Biochemist: The target is a NUDIX hydrolase from Pseudomonadota: MADDEIVAIVDEENRLVDALTRLEMRSRRLIHRATYVLVFNSADELFVQKRTTIKDMYPGYYDLAAGGVVLNDESYQLSAEREAAEELGIRQTPIEHCFDFFYEDDLNRIWGAVFKCVYDGEFVLQPEEVESGRFMSVDAVRNGEVSPVTPDSEVALEHFLSL

The starting minibinder is: MTKKELIKKFAEKLVEKFNEAEGEDYTLDSFVKYQAENGGYFLQAIGILSNFPLKDVKEQIDNFLPKADEKTKEVIFELVEIRIELKKELAKQ

Co-folded model of the target and the binder:
Amino acid sequence: MADDEIVAIVDEENRLVDALTRLEMRSRRLIHRATYVLVFNSADELFVQKRTTIKDMYPGYYDLAAGGVVLNDESYQLSAEREAAEELGIRQTPIEHCFDFFYEDDLNRIWGAVFKCVYDGEFVLQPEEVESGRFMSVDAVRNGEVSPVTPDSEVALEHFLSL
Amino acid sequence: MTKKELIKKFAEKLVEKFNEAEGEDYTLDSFVKYQAENGGYFLQAIGILSNFPLKDVKEQIDNFLPKADEKTKEVIFELVEIRIELKKELAKQ
Repeated sequence: MADDEIVAIVDEENRLVDALTRLEMRSRRLIHRATYVLVFNSADELFVQKRTTIKDMYPGYYDLAAGGVVLNDESYQLSAEREAAEELGIRQTPIEHCFDFFYEDDLNRIWGAVFKCVYDGEFVLQPEEVESGRFMSVDAVRNGEVSPVTPDSEVALEHFLSL
Repeated sequence: MTKKELIKKFAEKLVEKFNEAEGEDYTLDSFVKYQAENGGYFLQAIGILSNFPLKDVKEQIDNFLPKADEKTKEVIFELVEIRIELKKELAKQ
């Protein structure tokens, strides 16, 4: 089960301090690592996903990045590659690390790593995770043409665009 | 039935149960927006609560939502039962 997955727990400086279940991480609002893969096509459009209603976090929201919680003994890079393959069917495609950032709200404390992927191939959407997806211009996303958007992926995109 | 169809049916039943209990007429999309605008933890709470054994769910509802009235707790329990059943059906695929 996803709730019994062992995830990396970090401190405020992104130092590894523990390995606990996903459920325990969530219930104690511990700092975890997560990946944010911004998927673009060659026309610079962003792949925007709709989360399924069975997601424990932000069910039914639009998501601007593929990715997820980094597992114990998993690097950010391996996590990003695994999640892009599992959620979107993206394989044999470069996924480039861009920057790290800290995200916090009432639900989450996250040391995130943002990646860029340029992908023009076919998607294979994981039905438990991703209801649907489509490419959109960044301007359409920033103008609120989809709502609600996961607040952490929104922050990730805004940081990416400020570089 | 495919996983996508099972999840869609769950979503429709979730909104139907909420609408019946609260006297509302939300669609799935408008329900998600309502939750987001109003501190939207109902949908998240159902997901989290469905990870406990059914025998423990009523206690966990009291722990996570101590201020909710009994009608609200009963609706949440019913939705958690439906969500747990969905998990069983998805596992058969």

Structural biologist: All structures and binding effects here are computed predictions, not measurements.

Biochemist: What does Leu90→Ile do in the binder's fifth helix?

Structural biologist: It is predicted to be harmless, with no real gain. Leu90 grazes the target's Ile54, while isoleucine rests against its Glu128 instead. The starting design remains the incumbent.

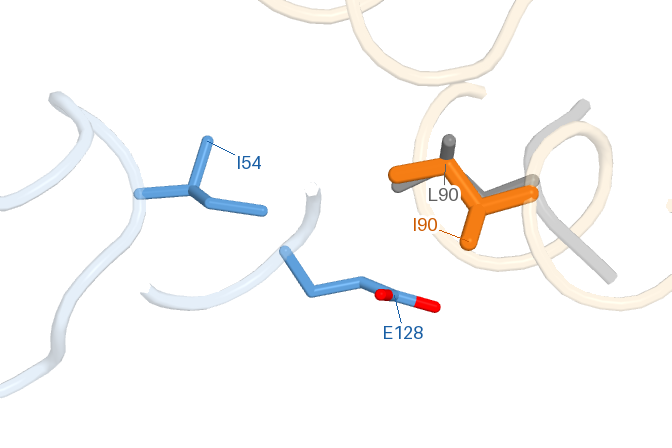
Leu90→Ile near Ile54 and Glu128, with the old side chain gray, the new one orange and target residues blue. In every panel, a dashed line is a polar contact in that particular model; the text follows the consensus of the predictions, so the two can differ.

Biochemist: And Val32→Ile, in helix 2?

Structural biologist: Predicted affinity rises. Valine lies against the target's Gly60, Tyr61 and Pro148, and isoleucine keeps Gly60 and Pro148. It gains no partner, but its extra carbon may fill this largely nonpolar patch better. This mutant becomes the incumbent.

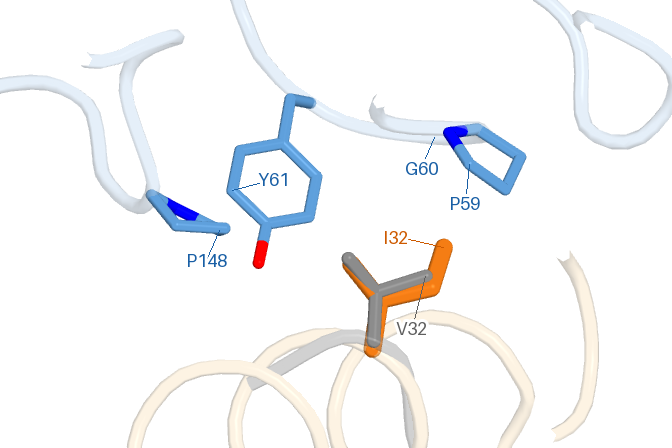
Val32→Ile with target Pro59, Gly60, Tyr61 and Pro148.

Biochemist: What about Gln44→Glu + Arg83→Tyr?

Structural biologist: The modelled interface deteriorates severely. In the incumbent, Gln44 in helix 3 touches the target's Pro59 and hydrogen-bonds to its Asp56 backbone, while Arg83 in helix 5 leans on Ile54 and bonds to that backbone. The mutant cannot be placed reliably, so its contacts are unknown and neither substitution can be singled out.

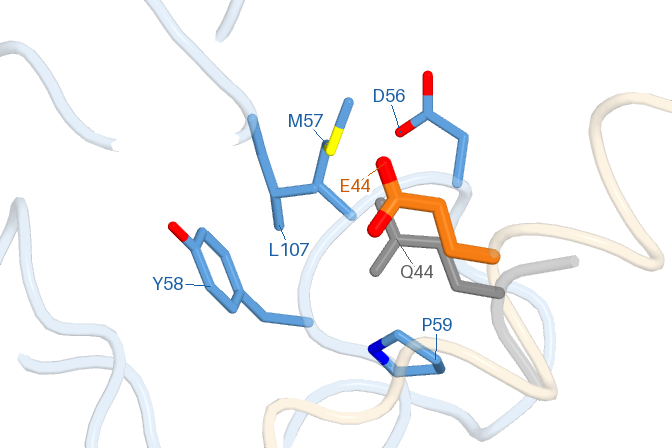
Gln44→Glu, overlaid on the incumbent's pose, with target Asp56 through Pro59 and Leu107.

Biochemist: How does Ile32→Tyr + Gln44→Ile fare?

Structural biologist: It underperforms badly in silico, again without a trustworthy binding position. Tyrosine may be too large beside the target's Gly60 and Pro148, and isoleucine cannot make glutamine's side-chain hydrogen bond. Either could matter.

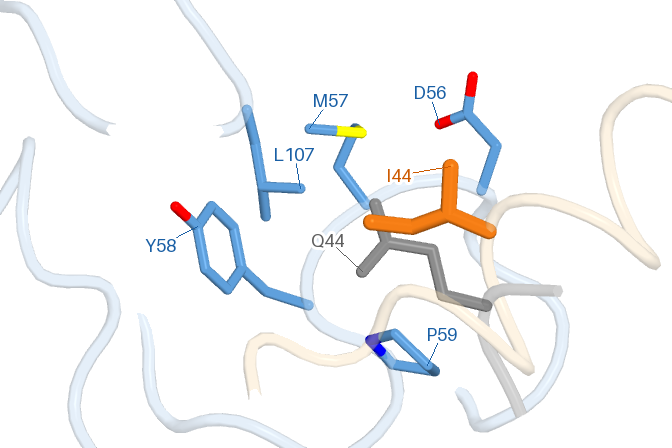
Gln44→Ile with target Asp56 through Pro59 and Leu107.

Biochemist: And Arg83→Asn alone?

Structural biologist: Predicted affinity falls sharply. The short asparagine only brushes the target's Ile54 and loses the backbone bond. New contacts, from binder Gln44 to Tyr58 and Leu107 and from binder Ile48 to Asp56, do not compensate. Arginine's reach or charge probably matters.

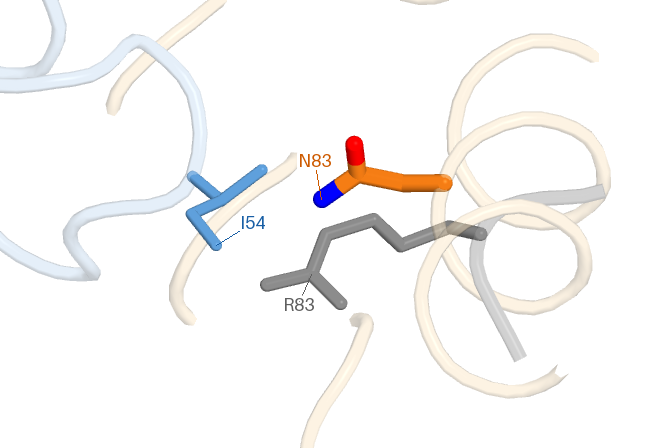
Arg83→Asn beside target Ile54.

Biochemist: What happens with Lys33→Tyr + Tyr41→Phe?

Structural biologist: The pair is predicted to be harmful. Position 33 in helix 2 still skims the target's Ser147 and Pro148, and position 41 in helix 3 still meets its Leu107. A charge is gone from one site and a hydroxyl from the other, but the contacts do not explain the decline.

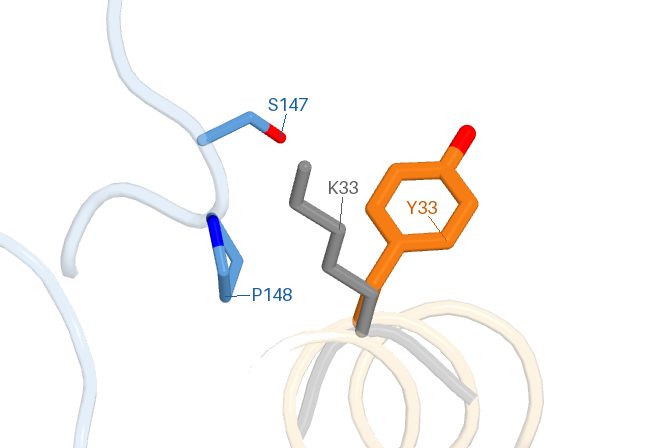
Lys33→Tyr with target Ser147 and Pro148.

Biochemist: What about Lys3→Arg, in helix 1?

Structural biologist: The modelled interface deteriorates greatly. Like lysine, arginine lies against the target's Pro127 and Glu128 and forms a salt bridge with the latter. Binder Lys4 even gains a bond to the Glu131 backbone, so the contacts leave this loss unexplained.

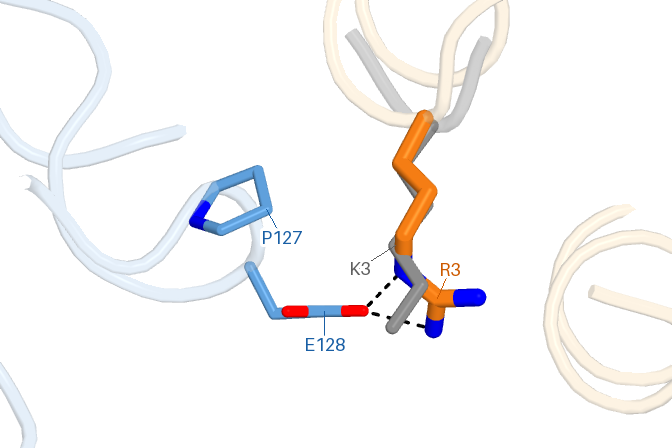
Lys3→Arg with target Pro127 and Glu128.

Biochemist: And Lys3→Tyr?

Structural biologist: Predicted affinity falls. Tyrosine keeps the target's Pro127 but loses Glu128, and other contacts shift. Since arginine keeps the salt bridge and fares worse, charge alone is not enough; lysine's slender shape may also count.

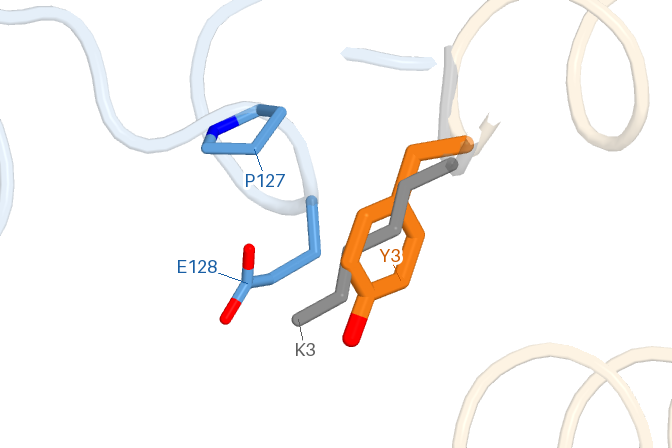
Lys3→Tyr with target Pro127 and Glu128.

Biochemist: What comes of Ile7→Val + Leu28→Asp?

Structural biologist: That mutant underperforms in silico. Valine in helix 1 keeps the target's Ile54 and adds Thr52, while aspartate in helix 2 gives up leucine's contact with Thr53. Lost nonpolar bulk or an added negative charge near an acidic target could be responsible, but the effects are entangled.

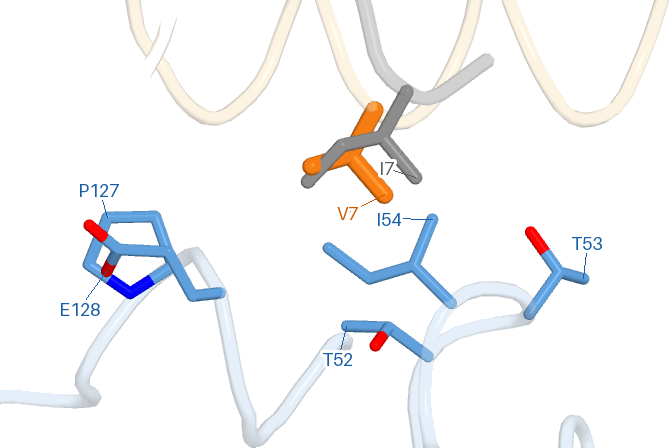
Ile7→Val with target Thr52, Thr53, Ile54, Pro127 and Glu128.

Biochemist: And Lys4→Arg + Leu28→Asn?

Structural biologist: The modelled interface improves. Lys4 hardly reaches the target's Glu131, whereas arginine lies against Pro127 and hydrogen-bonds to the backbones of Leu125, Val130 and Glu131. Its guanidinium group is well suited to bridging backbone carbonyls. Asn28 lets go of Thr53, so the arginine is the likelier contributor, though neither is tested alone. Both enter the incumbent.

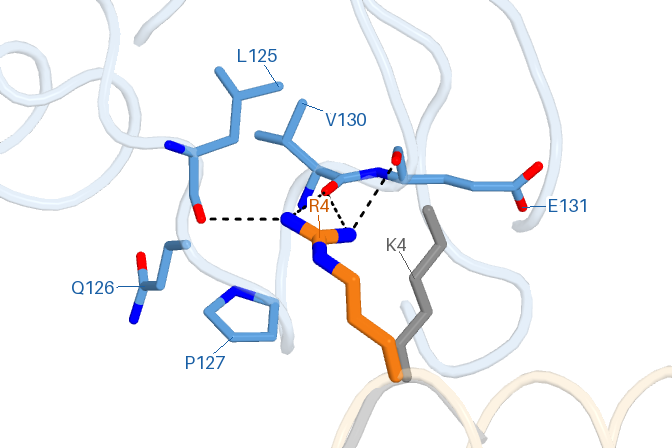
Lys4→Arg with target Leu125, Gln126, Pro127, Val130 and Glu131.

Biochemist: What does Arg83→Tyr do by itself?

Structural biologist: It is predicted to be very harmful. Tyrosine preserves both the contact with the target's Ile54 and the backbone bond, although binder Lys87 loses its salt bridge to target Asp3. Taken with asparagine, this suggests the site wants arginine's long, positive side chain, beyond the bond itself.

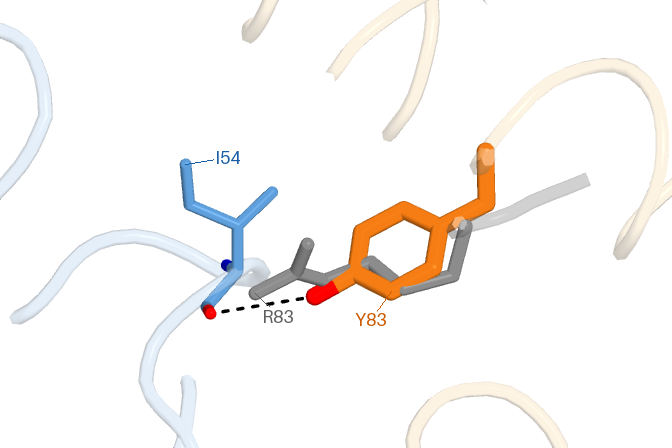
Arg83→Tyr beside target Ile54.

Biochemist: How about Phe10→Gln, in helix 1?

Structural biologist: Predicted affinity falls. The phenyl ring rests on the target's Ile54, while glutamine finds no lasting partner. Binder Arg83 also shifts its bond from the Ile54 backbone to that of Thr53.

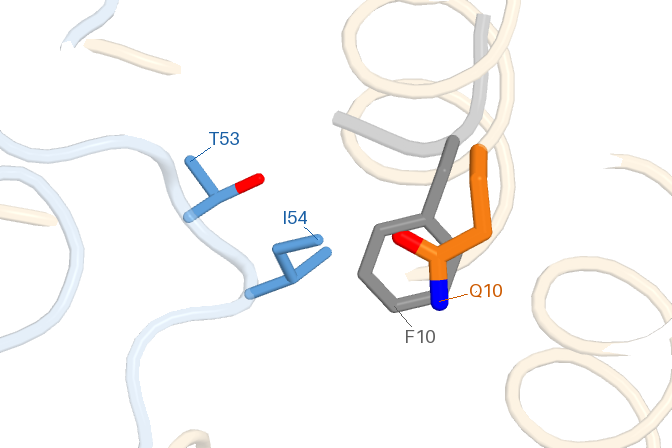
Phe10→Gln with target Thr53 and Ile54.

Biochemist: And Phe10→Leu?

Structural biologist: It underperforms by a wide margin in silico. Leucine also misses the target's Ile54, and binder Arg83 picks up bonds to the Thr53 and Lys55 backbones. Being nonpolar is apparently insufficient; the ring's size and shape may organize this corner.

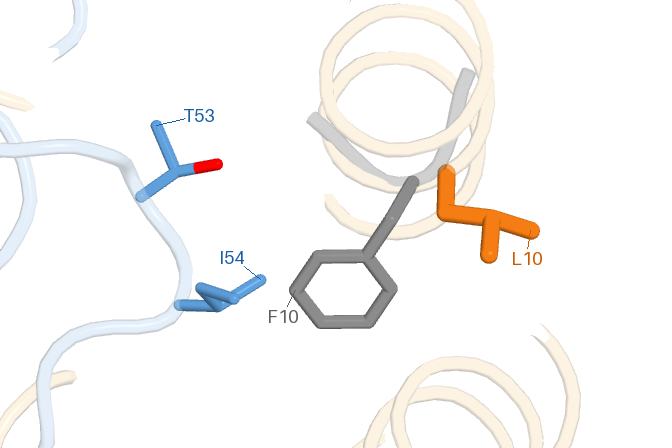
Phe10→Leu with target Thr53 and Ile54.

Biochemist: What is the effect of Lys33→Asn + Gln44→Phe?

Structural biologist: The modelled interface deteriorates. Asn33 loosens lysine's contact with the target's Ser147. Gln44 now sits against Leu107, and phenylalanine keeps that and adds Met57. The extra nonpolar contact does not rescue the pair, and I cannot apportion the loss.

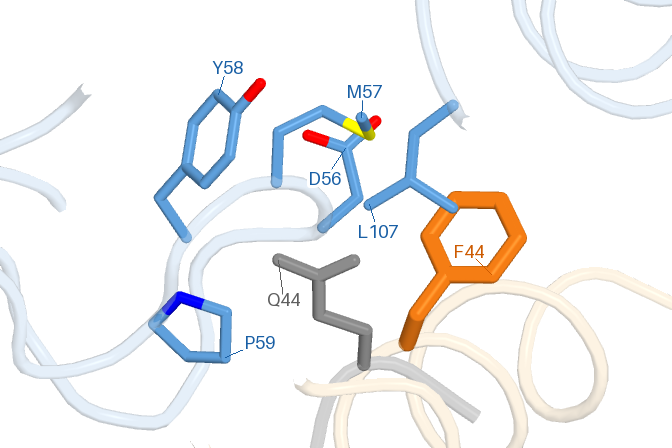
Gln44→Phe with target Asp56 through Pro59 and Leu107.

Biochemist: And Gln44→Asn?

Structural biologist: That is predicted to be helpful. Asparagine keeps the target's Leu107, adds Met57 and Tyr58, and hydrogen-bonds to the Tyr58 backbone. The shorter amide seems to fit this loop better. Binder Asn51 also gains a bond to Asp56, while Phe10 slips off Ile54. This is the new incumbent.

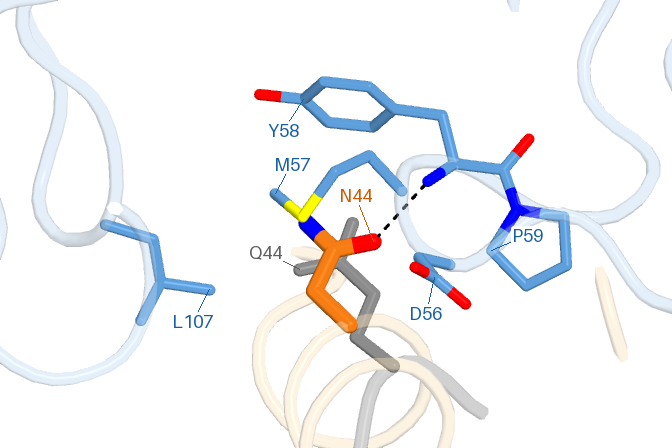
Gln44→Asn with target Asp56 through Pro59 and Leu107.

Biochemist: What about Ile48→Phe + Lys67→Asp?

Structural biologist: Predicted affinity is essentially unchanged. In helix 3, phenylalanine keeps the target's Arg26 and Met57, trades Leu107 for Ser27, and bonds main chain to main chain with Asp56. Binder Asn44 loses its Tyr58 bond, so gains and losses may cancel. Position 67, in a loop, has no persistent target contact either way. The incumbent stays.

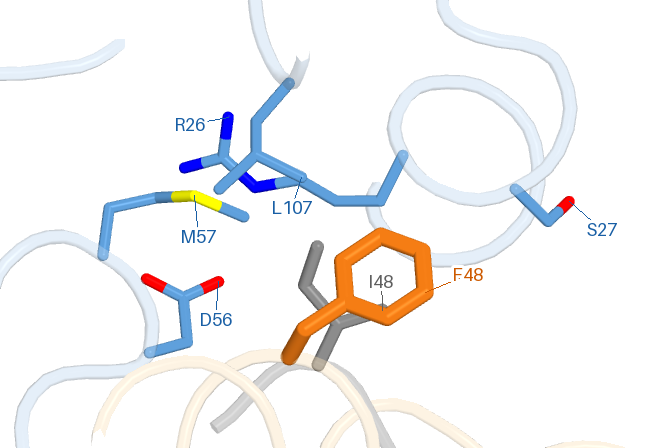
Ile48→Phe with target Arg26, Ser27, Asp56, Met57 and Leu107.

Biochemist: And Ala11→Leu + Lys33→Asn?

Structural biologist: The modelled interface deteriorates markedly. Leucine in helix 1 meets the target's Thr53 as alanine does, and position 33 stays peripheral. Elsewhere, binder Ile32 loses Tyr61, Asn44 loses Met57 and Asn51 loses its Asp56 bond. The larger leucine might push the partners apart, but Asn33 could contribute too.

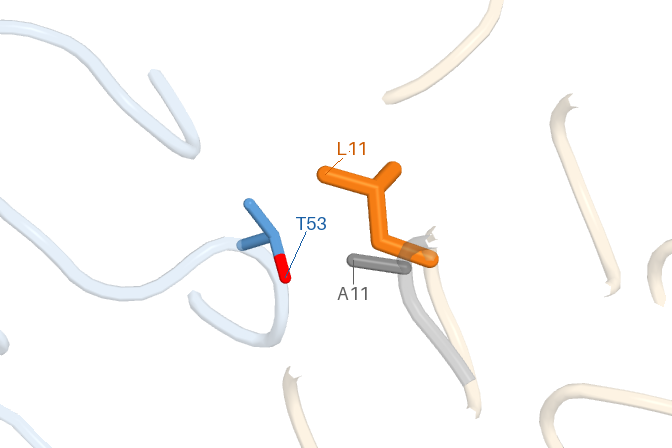
Ala11→Leu beside target Thr53.

Biochemist: Which design is best overall?

Structural biologist: The one carrying Lys4→Arg + Leu28→Asn + Val32→Ile + Gln44→Asn. It far outperforms the start in silico, with a confidently modelled interface.

Its sequence is: MTKRELIKKFAEKLVEKFNEAEGEDYTNDSFIKYQAENGGYFLNAIGILSNFPLKDVKEQIDNFLPKADEKTKEVIFELVEIRIELKKELAKQ

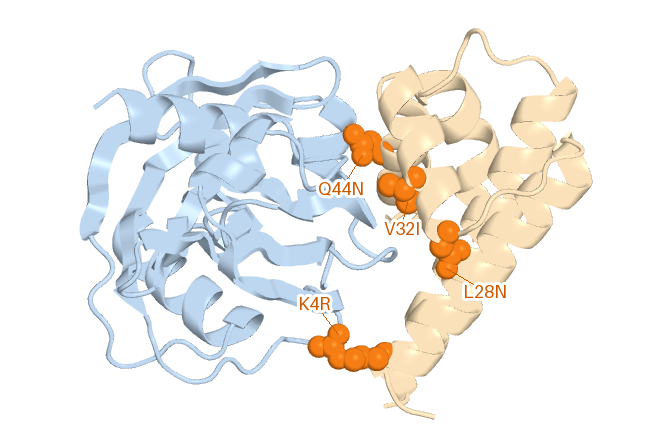
The final complex, with the target pale blue, the binder pale orange and side chains that differ from the start as orange spheres.

Biochemist: So what does this target want from a binder?

Structural biologist: The predictions favor a close fit along the target's loop from Thr53 to Pro59, combining nonpolar contact with hydrogen bonds to its backbone. On the binder, that means a long, positive Arg83 at Ile54, flanked by Leu86 and Lys87, and a short amide, Asn44, at Tyr58. Medium-sized, nonpolar Ile32 suits the target's Gly60, Tyr61 and Pro148. Near target Pro127, they favor Lys3 pairing with Glu128 and probably Arg4 bonding to the backbone. The binder's Asp29 also pairs with target Lys50, and its Ile48 covers Met57 and Leu107, though neither is varied alone.

They argue against replacing binder Lys3, Arg83 or the aromatic Phe10, even though that ring no longer steadily touches the target. Large side chains at 11 and 32, acidic or nonpolar ones at 44, and replacements for Lys33 are suspect, but only on the evidence of paired substitutions. Even where charge or contacts are preserved, the models can prefer one side-chain shape strongly over another.